The binder covers a mixed surface on a DUF7226 domain-containing protein: an acidic N-terminus, a strand region with an exposed phenylalanine, and neighboring helices that offer both hydrophobic and charged side chains. It is a 94-residue minibinder that meets this surface with its first two helices and the loop between them.

Target sequence: MDTSDFLQADDIYKVILVPSAVDKGFKTDDEIEKFIGVDSAGRQGRYYRLAAEKFGLVFNENNLSTLTVEGQNFVALEDNSSKINFIANIMHRTELFSQAIKYLGGANPKPSLTDLKDWFVQRYPGSENTAERRFSTFEKYLRATRFI

Starting binder: SSSSEEAALEAELERLREELLEKQQRVLERVARAREREAEAHGEDVDDEDSPGARRVRRKYRPEFKAMRKAAAEYKKAGVRGRIRVVRALIRAL

In silico complex, binder last:
Amino acid sequence: MDTSDFLQADDIYKVILVPSAVDKGFKTDDEIEKFIGVDSAGRQGRYYRLAAEKFGLVFNENNLSTLTVEGQNFVALEDNSSKINFIANIMHRTELFSQAIKYLGGANPKPSLTDLKDWFVQRYPGSENTAERRFSTFEKYLRATRFI
Amino acid sequence: SSSSEEAALEAELERLREELLEKQQRVLERVARAREREAEAHGEDVDDEDSPGARRVRRKYRPEFKAMRKAAAEYKKAGVRGRIRVVRALIRAL
């Protein structure tokens, strides 16, 4: 795995707003950033768009995001609980999250949070300091989708 | 009956959506990895969407992006039979 497999958008409840932003015509990373309520001159908007893109809900071409077919089905969901469940289903099909879910479900004894962190850091290709920040984000996604 | 036929069509659409998600995810993964390789090879910032590397990757995957954009527009307007047709066409294009 390389660094593009590791998400930087910390708040999954803002990630789920990205497809809604695009559906409403907020299609550049700067526009998405303003819609979802983060403000860092397109840097945070990019991270949140990349997360939505990793889940297959949008794609970006020439600095313009478009809903995918699945993104359209996602925005039609009525509440955050349904949207989180939709993402949980997608996480089973992403390389990093699916491996983590297998690890959590298959290990005996059950992995502790420290075990999961060590498992994650071992797979991160960059520095340990950056790996720990990325693990903090990773843990938040797993908790929000109730895998931990 | 028409209720049974509708259920069969919805089940087929759901099956195709799962296949599409897998194929689309692989395309987007290839695009992301290509972006990182270009940035590393040419000393570019991977976050710079206007870099020569970013432009080369976009050009390489333009047919896939065009197919995804067309399918999304058609899917929005379609009923279940039309959605099955749109998703099948996109799967073939990816």

All structures and binding effects here are computed, and none has been checked by experiment. Each mutant is made from the best design so far, the parent, and compared with it. Substitutions always refer to the binder.

We begin in helix 2 with A72H, at an alanine whose backbone hydrogen-bonds to target Q72. The mutant is predicted to stick as well as the parent. The histidine keeps that bond, packs against target T66, L67 and Q72, and hydrogen-bonds to the Q72 side and the L67 backbone. Burying a polar ring may cost about what these contacts return, and the alanine stays.

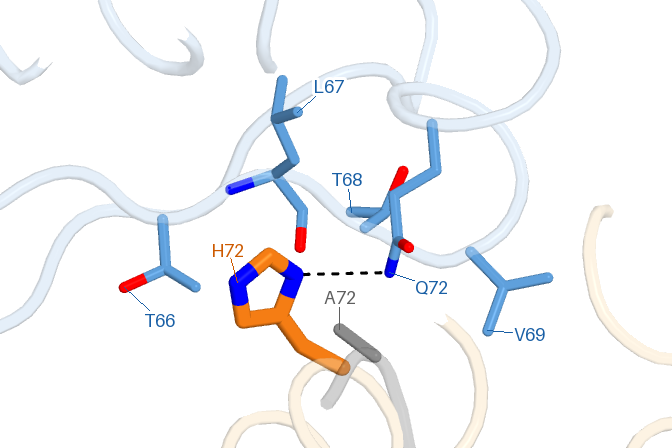
A72H beside target T66, L67, T68, V69 and Q72, with the old side chain gray, the new one orange and target residues blue. The close-ups each come from a single predicted structure, whose polar contacts are dashed; the text goes by what most predictions agree on, which may be fewer bonds.

L21N+E36R alters helix 1. L21 rests against target I90 and R93, while E36 hydrogen-bonds to target T3 and the S4 backbone but sits near the like charge of D2. Against the parent, the mutant ties on predicted affinity. R36 forms a salt bridge with target D2, and N21 only grazes the leucine's former partners. Better electrostatics could be offsetting poorer packing, though the pair cannot tell us. Neither is kept.

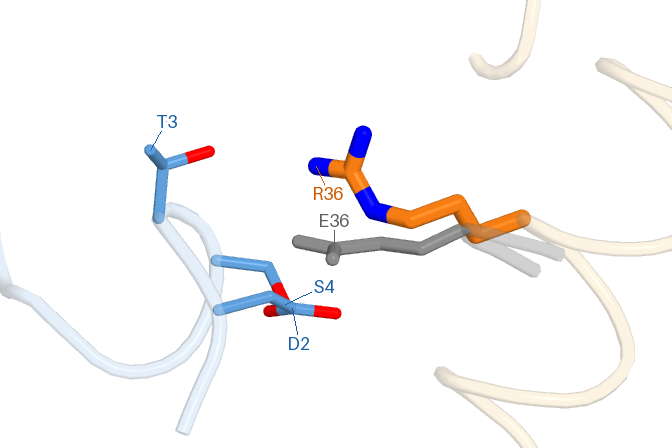
E36R with target D2, T3 and S4.

F65H replaces a helix 2 ring that lies against target F59 and E61. This mutant ranks above the parent for predicted binding. The histidine touches the same residues, so the contacts do not really explain the gain, although a polar ring may be more comfortable beside a glutamate. Elsewhere, binder K76 picks up a salt bridge with target D23. F65H becomes the parent.

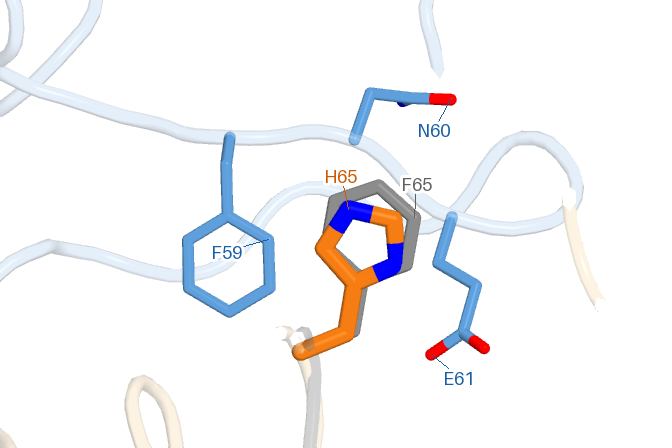
F65H with target F59, N60 and E61.

E36T returns to the glutamate near target D2, which in this parent packs on target S4 and hydrogen-bonds to its backbone. Given this substitution, the model expects improved binding. The threonine settles against D2, and further along the helix binder E18, R26 and E29 gain hydrogen bonds to the target. Relief of charge repulsion is the likely reason; arginine would have relieved it too, but came paired with L21N. E36T is carried forward.

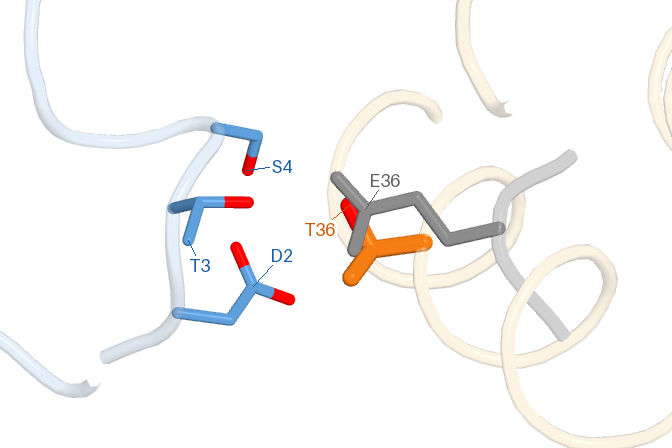
E36T with target D2, T3 and S4.

Q25L+E49L exchanges two polar residues: Q25, which hydrogen-bonds to the backbone of target K54, and loop residue E49, which forms a salt bridge with target R46. Introduced into the parent, the pair produces a predicted gain in binding. L25 nestles against target F55, I90 and R93, and L49 lies on target N63. Covering that largely hydrophobic patch with leucine is an attractive explanation, but the credit belongs to the pair. Both enter the parent.

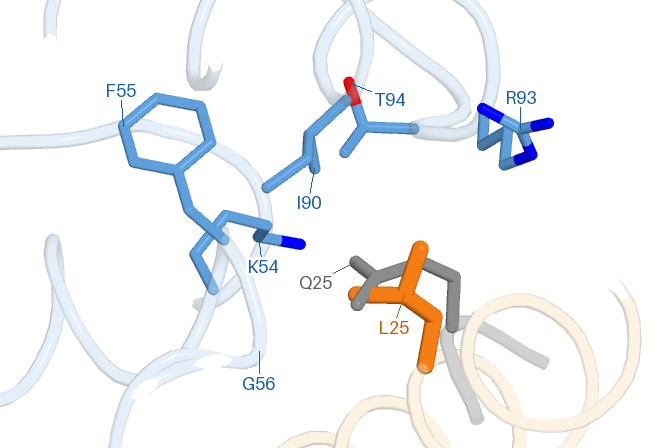
Q25L with target K54, F55, G56, I90, R93 and T94.

In T36H+L49N, the outgoing threonine touches target D2 and the leucine touches target N63. With both substitutions, the computed affinity stays where it was. H36 hydrogen-bonds to target D2 and T3, N49 shifts onto target N62, and binder V46 and A72 lose their backbone hydrogen bonds. Polar contacts at these edges may only repay the water they displace. The parent stands.

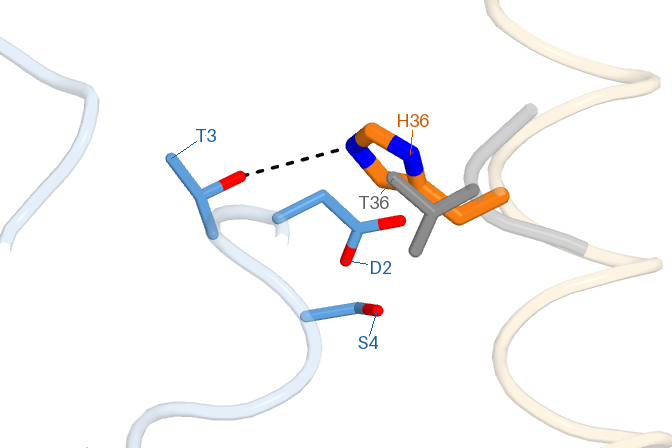
T36H with target D2, T3 and S4.

D47N neutralizes a loop aspartate that packs against target R46 and forms a salt bridge with it. The binder bearing it is predicted to hold on as well as the parent. The asparagine stays against the arginine and hydrogen-bonds to it, suggesting that the charge itself contributes little. It is not adopted.

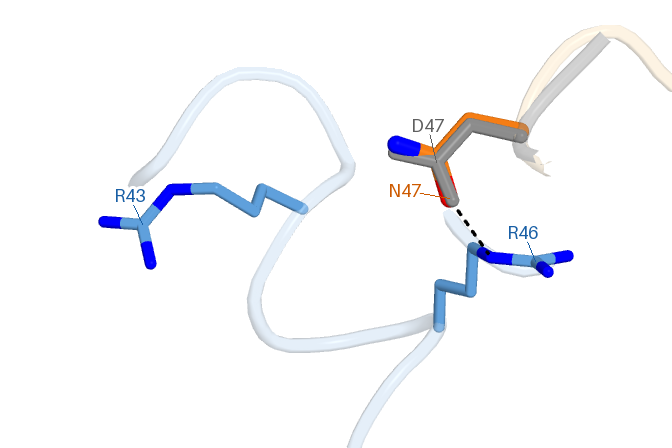
D47N with target R43 and R46.

E22K reverses the charge of a helix 1 residue that only brushes target R93. In the model, mutant and parent tie on affinity. The lysine is just as peripheral, probably too loosely placed for its charge to matter. Binder R26 loses its hydrogen bond to the R93 backbone, and K76 regains a salt bridge with target D23 that comes and goes between models. E22 stays.

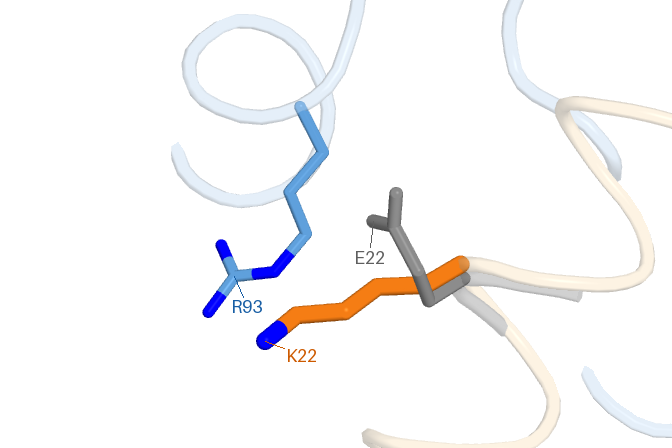
E22K with target R93.

R26W+A71L removes the arginine that bonds to the backbone of target R93, along with an alanine at the fringe of target V69. Set against the parent, it ranks equally for predicted binding. Neither large hydrophobe finds a lasting contact with the target, so the added bulk seems to go unused and the arginine's bond looks dispensable. Both are left behind.

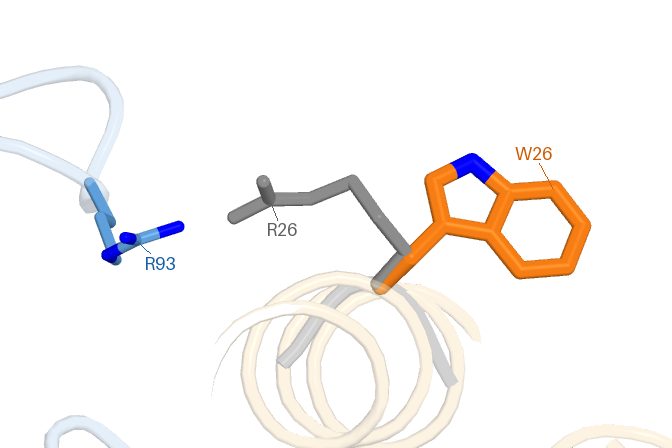
R26W with target R93.

T36W+Y75R changes the threonine against target D2 and a helix 2 tyrosine that lies on target V69 and N73 and hydrogen-bonds to N73. Here the model expects greatly diminished binding. It cannot place the binder with confidence, so there are no new contacts to interpret. Tryptophan might crowd the target's N-terminus, or arginine might fail to replace the tyrosine's flat packing surface. We cannot assign the blame, and the pair is discarded.

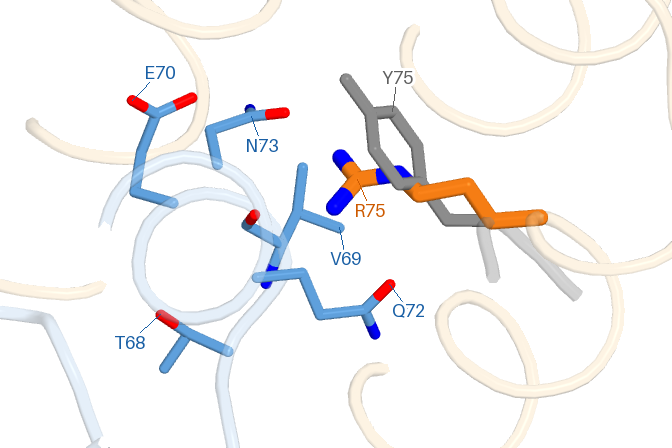
Y75R, laid onto the parent's pose, with target T68, V69, E70, Q72 and N73.

L20I tests the helix 1 leucine that leans on target V69. It produces no net change in predicted binding. The isoleucine makes no consistent target contact, while binder L21 regains its packing on target I90. The leucine's contact is probably minor or easily compensated, and the parent is unchanged.

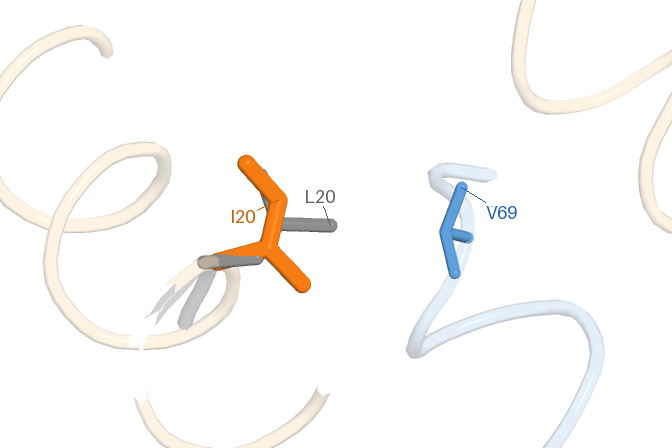
L20I with target V69.

E18T shortens a glutamate that by now only skims target R93. With this substitution, the predicted affinity holds steady. The threonine is equally marginal, and binder E22 moves against R93. The salt bridge that E18 made in the starting design had already gone, so there was presumably little to lose. E18 is retained.

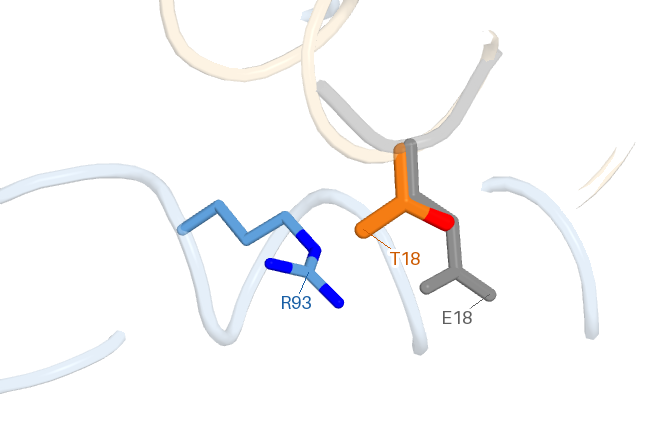
E18T with target R93.

V46A trims a loop valine whose backbone hydrogen-bonds to target R46. The mutant should, by the model, stick as well as its parent. The alanine is left scarcely in contact with the arginine. Binder R35 gains a salt bridge with target E53 but also approaches the positive target R49, so the changes may roughly cancel. The valine remains.

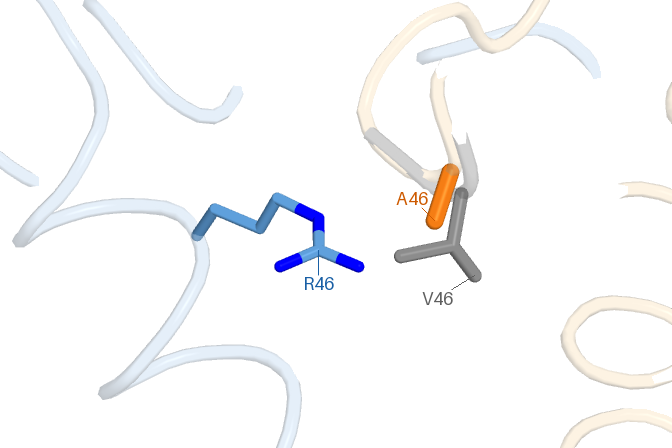
V46A with target R46.

V46Q puts a longer, polar side chain at the same backbone contact with target R46. It ties with the parent on modeled affinity. The glutamine preserves the backbone bond, and binder R35 again reaches target E53. With alanine, valine and glutamine all equivalent, the side chain here seems to matter little, and we keep the parent.

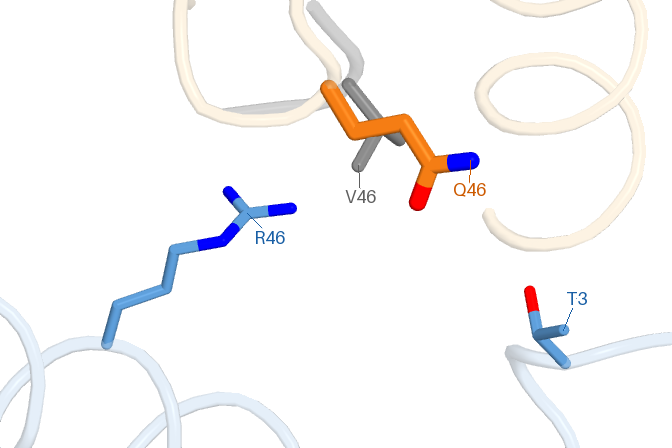
V46Q with target T3 and R46.

D47Y swaps the aspartate paired with target R46 for an aromatic residue. Compared with the parent, it ranks level for predicted binding. The tyrosine packs against the arginine and hydrogen-bonds to target Q8. As with asparagine, contact with R46 survives without the salt bridge, which may be all this position requires. D47 is left in place.

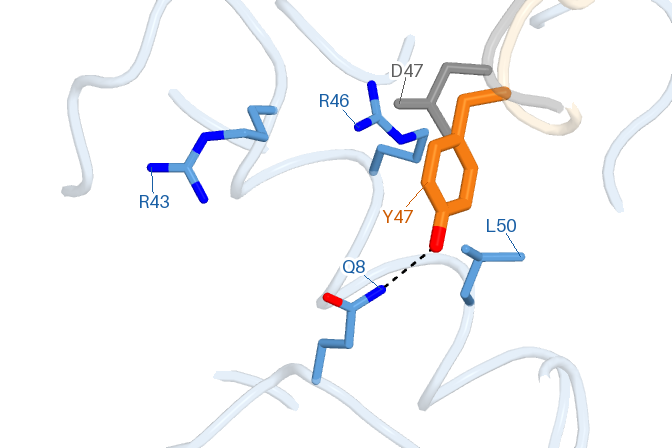
D47Y with target Q8, R43, R46 and L50.

L49F enlarges the loop leucine that sits on target N63. The model expects unaltered binding. The ring spreads across target N62 and N63, but these polar residues probably offer little reward for extra hydrophobic surface. The leucine is kept.

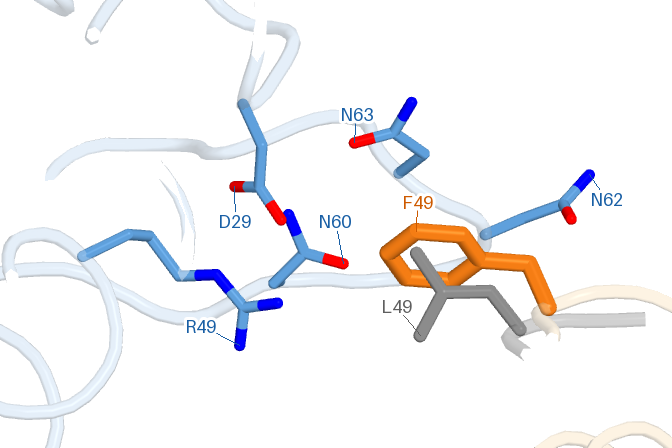
L49F with target D29, R49, N60, N62 and N63.

L25N+K76E changes the leucine against target F55, I90 and R93, and a lysine whose backbone hydrogen-bonds to target Q72. The pair produces a loss in predicted binding. N25 makes only glancing contacts around the patch, and binder L21, R26 and L28 lose contacts too. E76 keeps the backbone bond and packs on Q72. A small polar residue on a hydrophobic patch is a plausible cause, but E76 also rules out the occasional salt bridge with target D23, and the effects are not separated. The mutant is dropped.

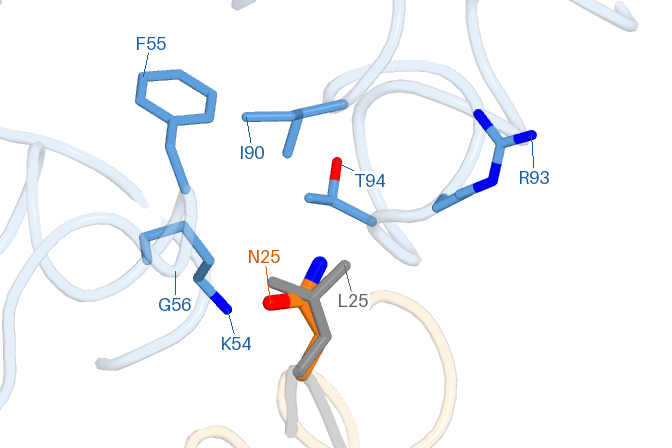
L25N with target K54, F55, G56, I90, R93 and T94.

L25I offers an isomer of the leucine that packs on target F55, I90 and R93. With it, the predicted affinity stays where it was. The isoleucine packs only against R93, so hydrophobic character may count for more here than the leucine's exact fit. The parent is retained.

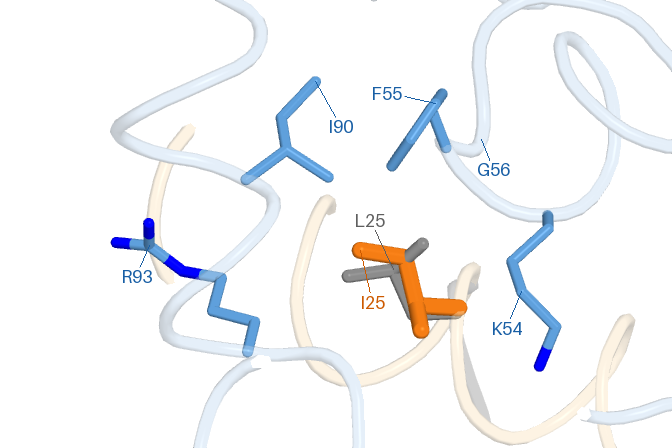
L25I with target K54, F55, G56, I90 and R93.

The best design overall carries Q25L+E36T+E49L+F65H. It is predicted to bind far better than the starting binder, and its interface is modeled with confidence.

Final binder: SSSSEEAALEAELERLREELLEKQLRVLERVARARTREAEAHGEDVDDLDSPGARRVRRKYRPEHKAMRKAAAEYKKAGVRGRIRVVRALIRAL

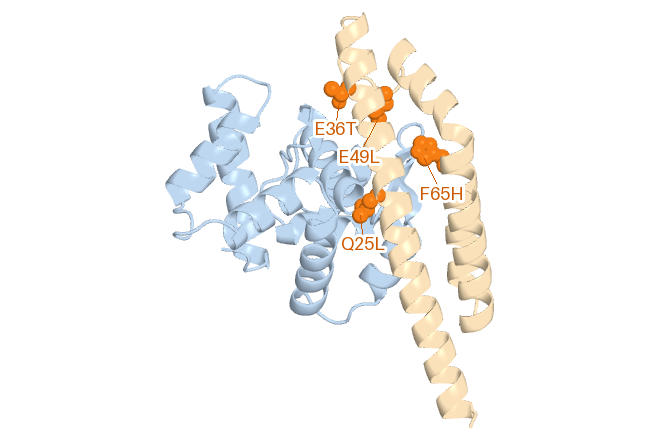
The final complex, with the target pale blue, the binder pale orange and the side chains that differ from the start as orange spheres.

For this target, the predictions favor a helix 1 with an aliphatic residue, leucine or isoleucine, at binder position 25, facing target F55, I90 and R93. Near the acidic target D2, binder position 36 does better with threonine than glutamate, and histidine appears acceptable. Binder R17 pairs with target E70, and binder R33 with target D5 and E95, although neither was varied.

Along helix 2, the models prefer histidine to phenylalanine at binder position 65, against target F59 and E61, with binder M68 packing and binder R69 forming a salt bridge alongside. Binder Y75, on target V69 and N73, is prudent to keep, though its role was never isolated. The loop is permissive: binder positions 46 and 47 accept varied side chains near target R46, and position 49 takes leucine or phenylalanine. Extra polar contacts at these margins bring no predicted benefit.

The things to avoid are a negative charge beside target D2 and the combinations L25N+K76E and, above all, T36W+Y75R, in each of which either substitution could account for the predicted loss.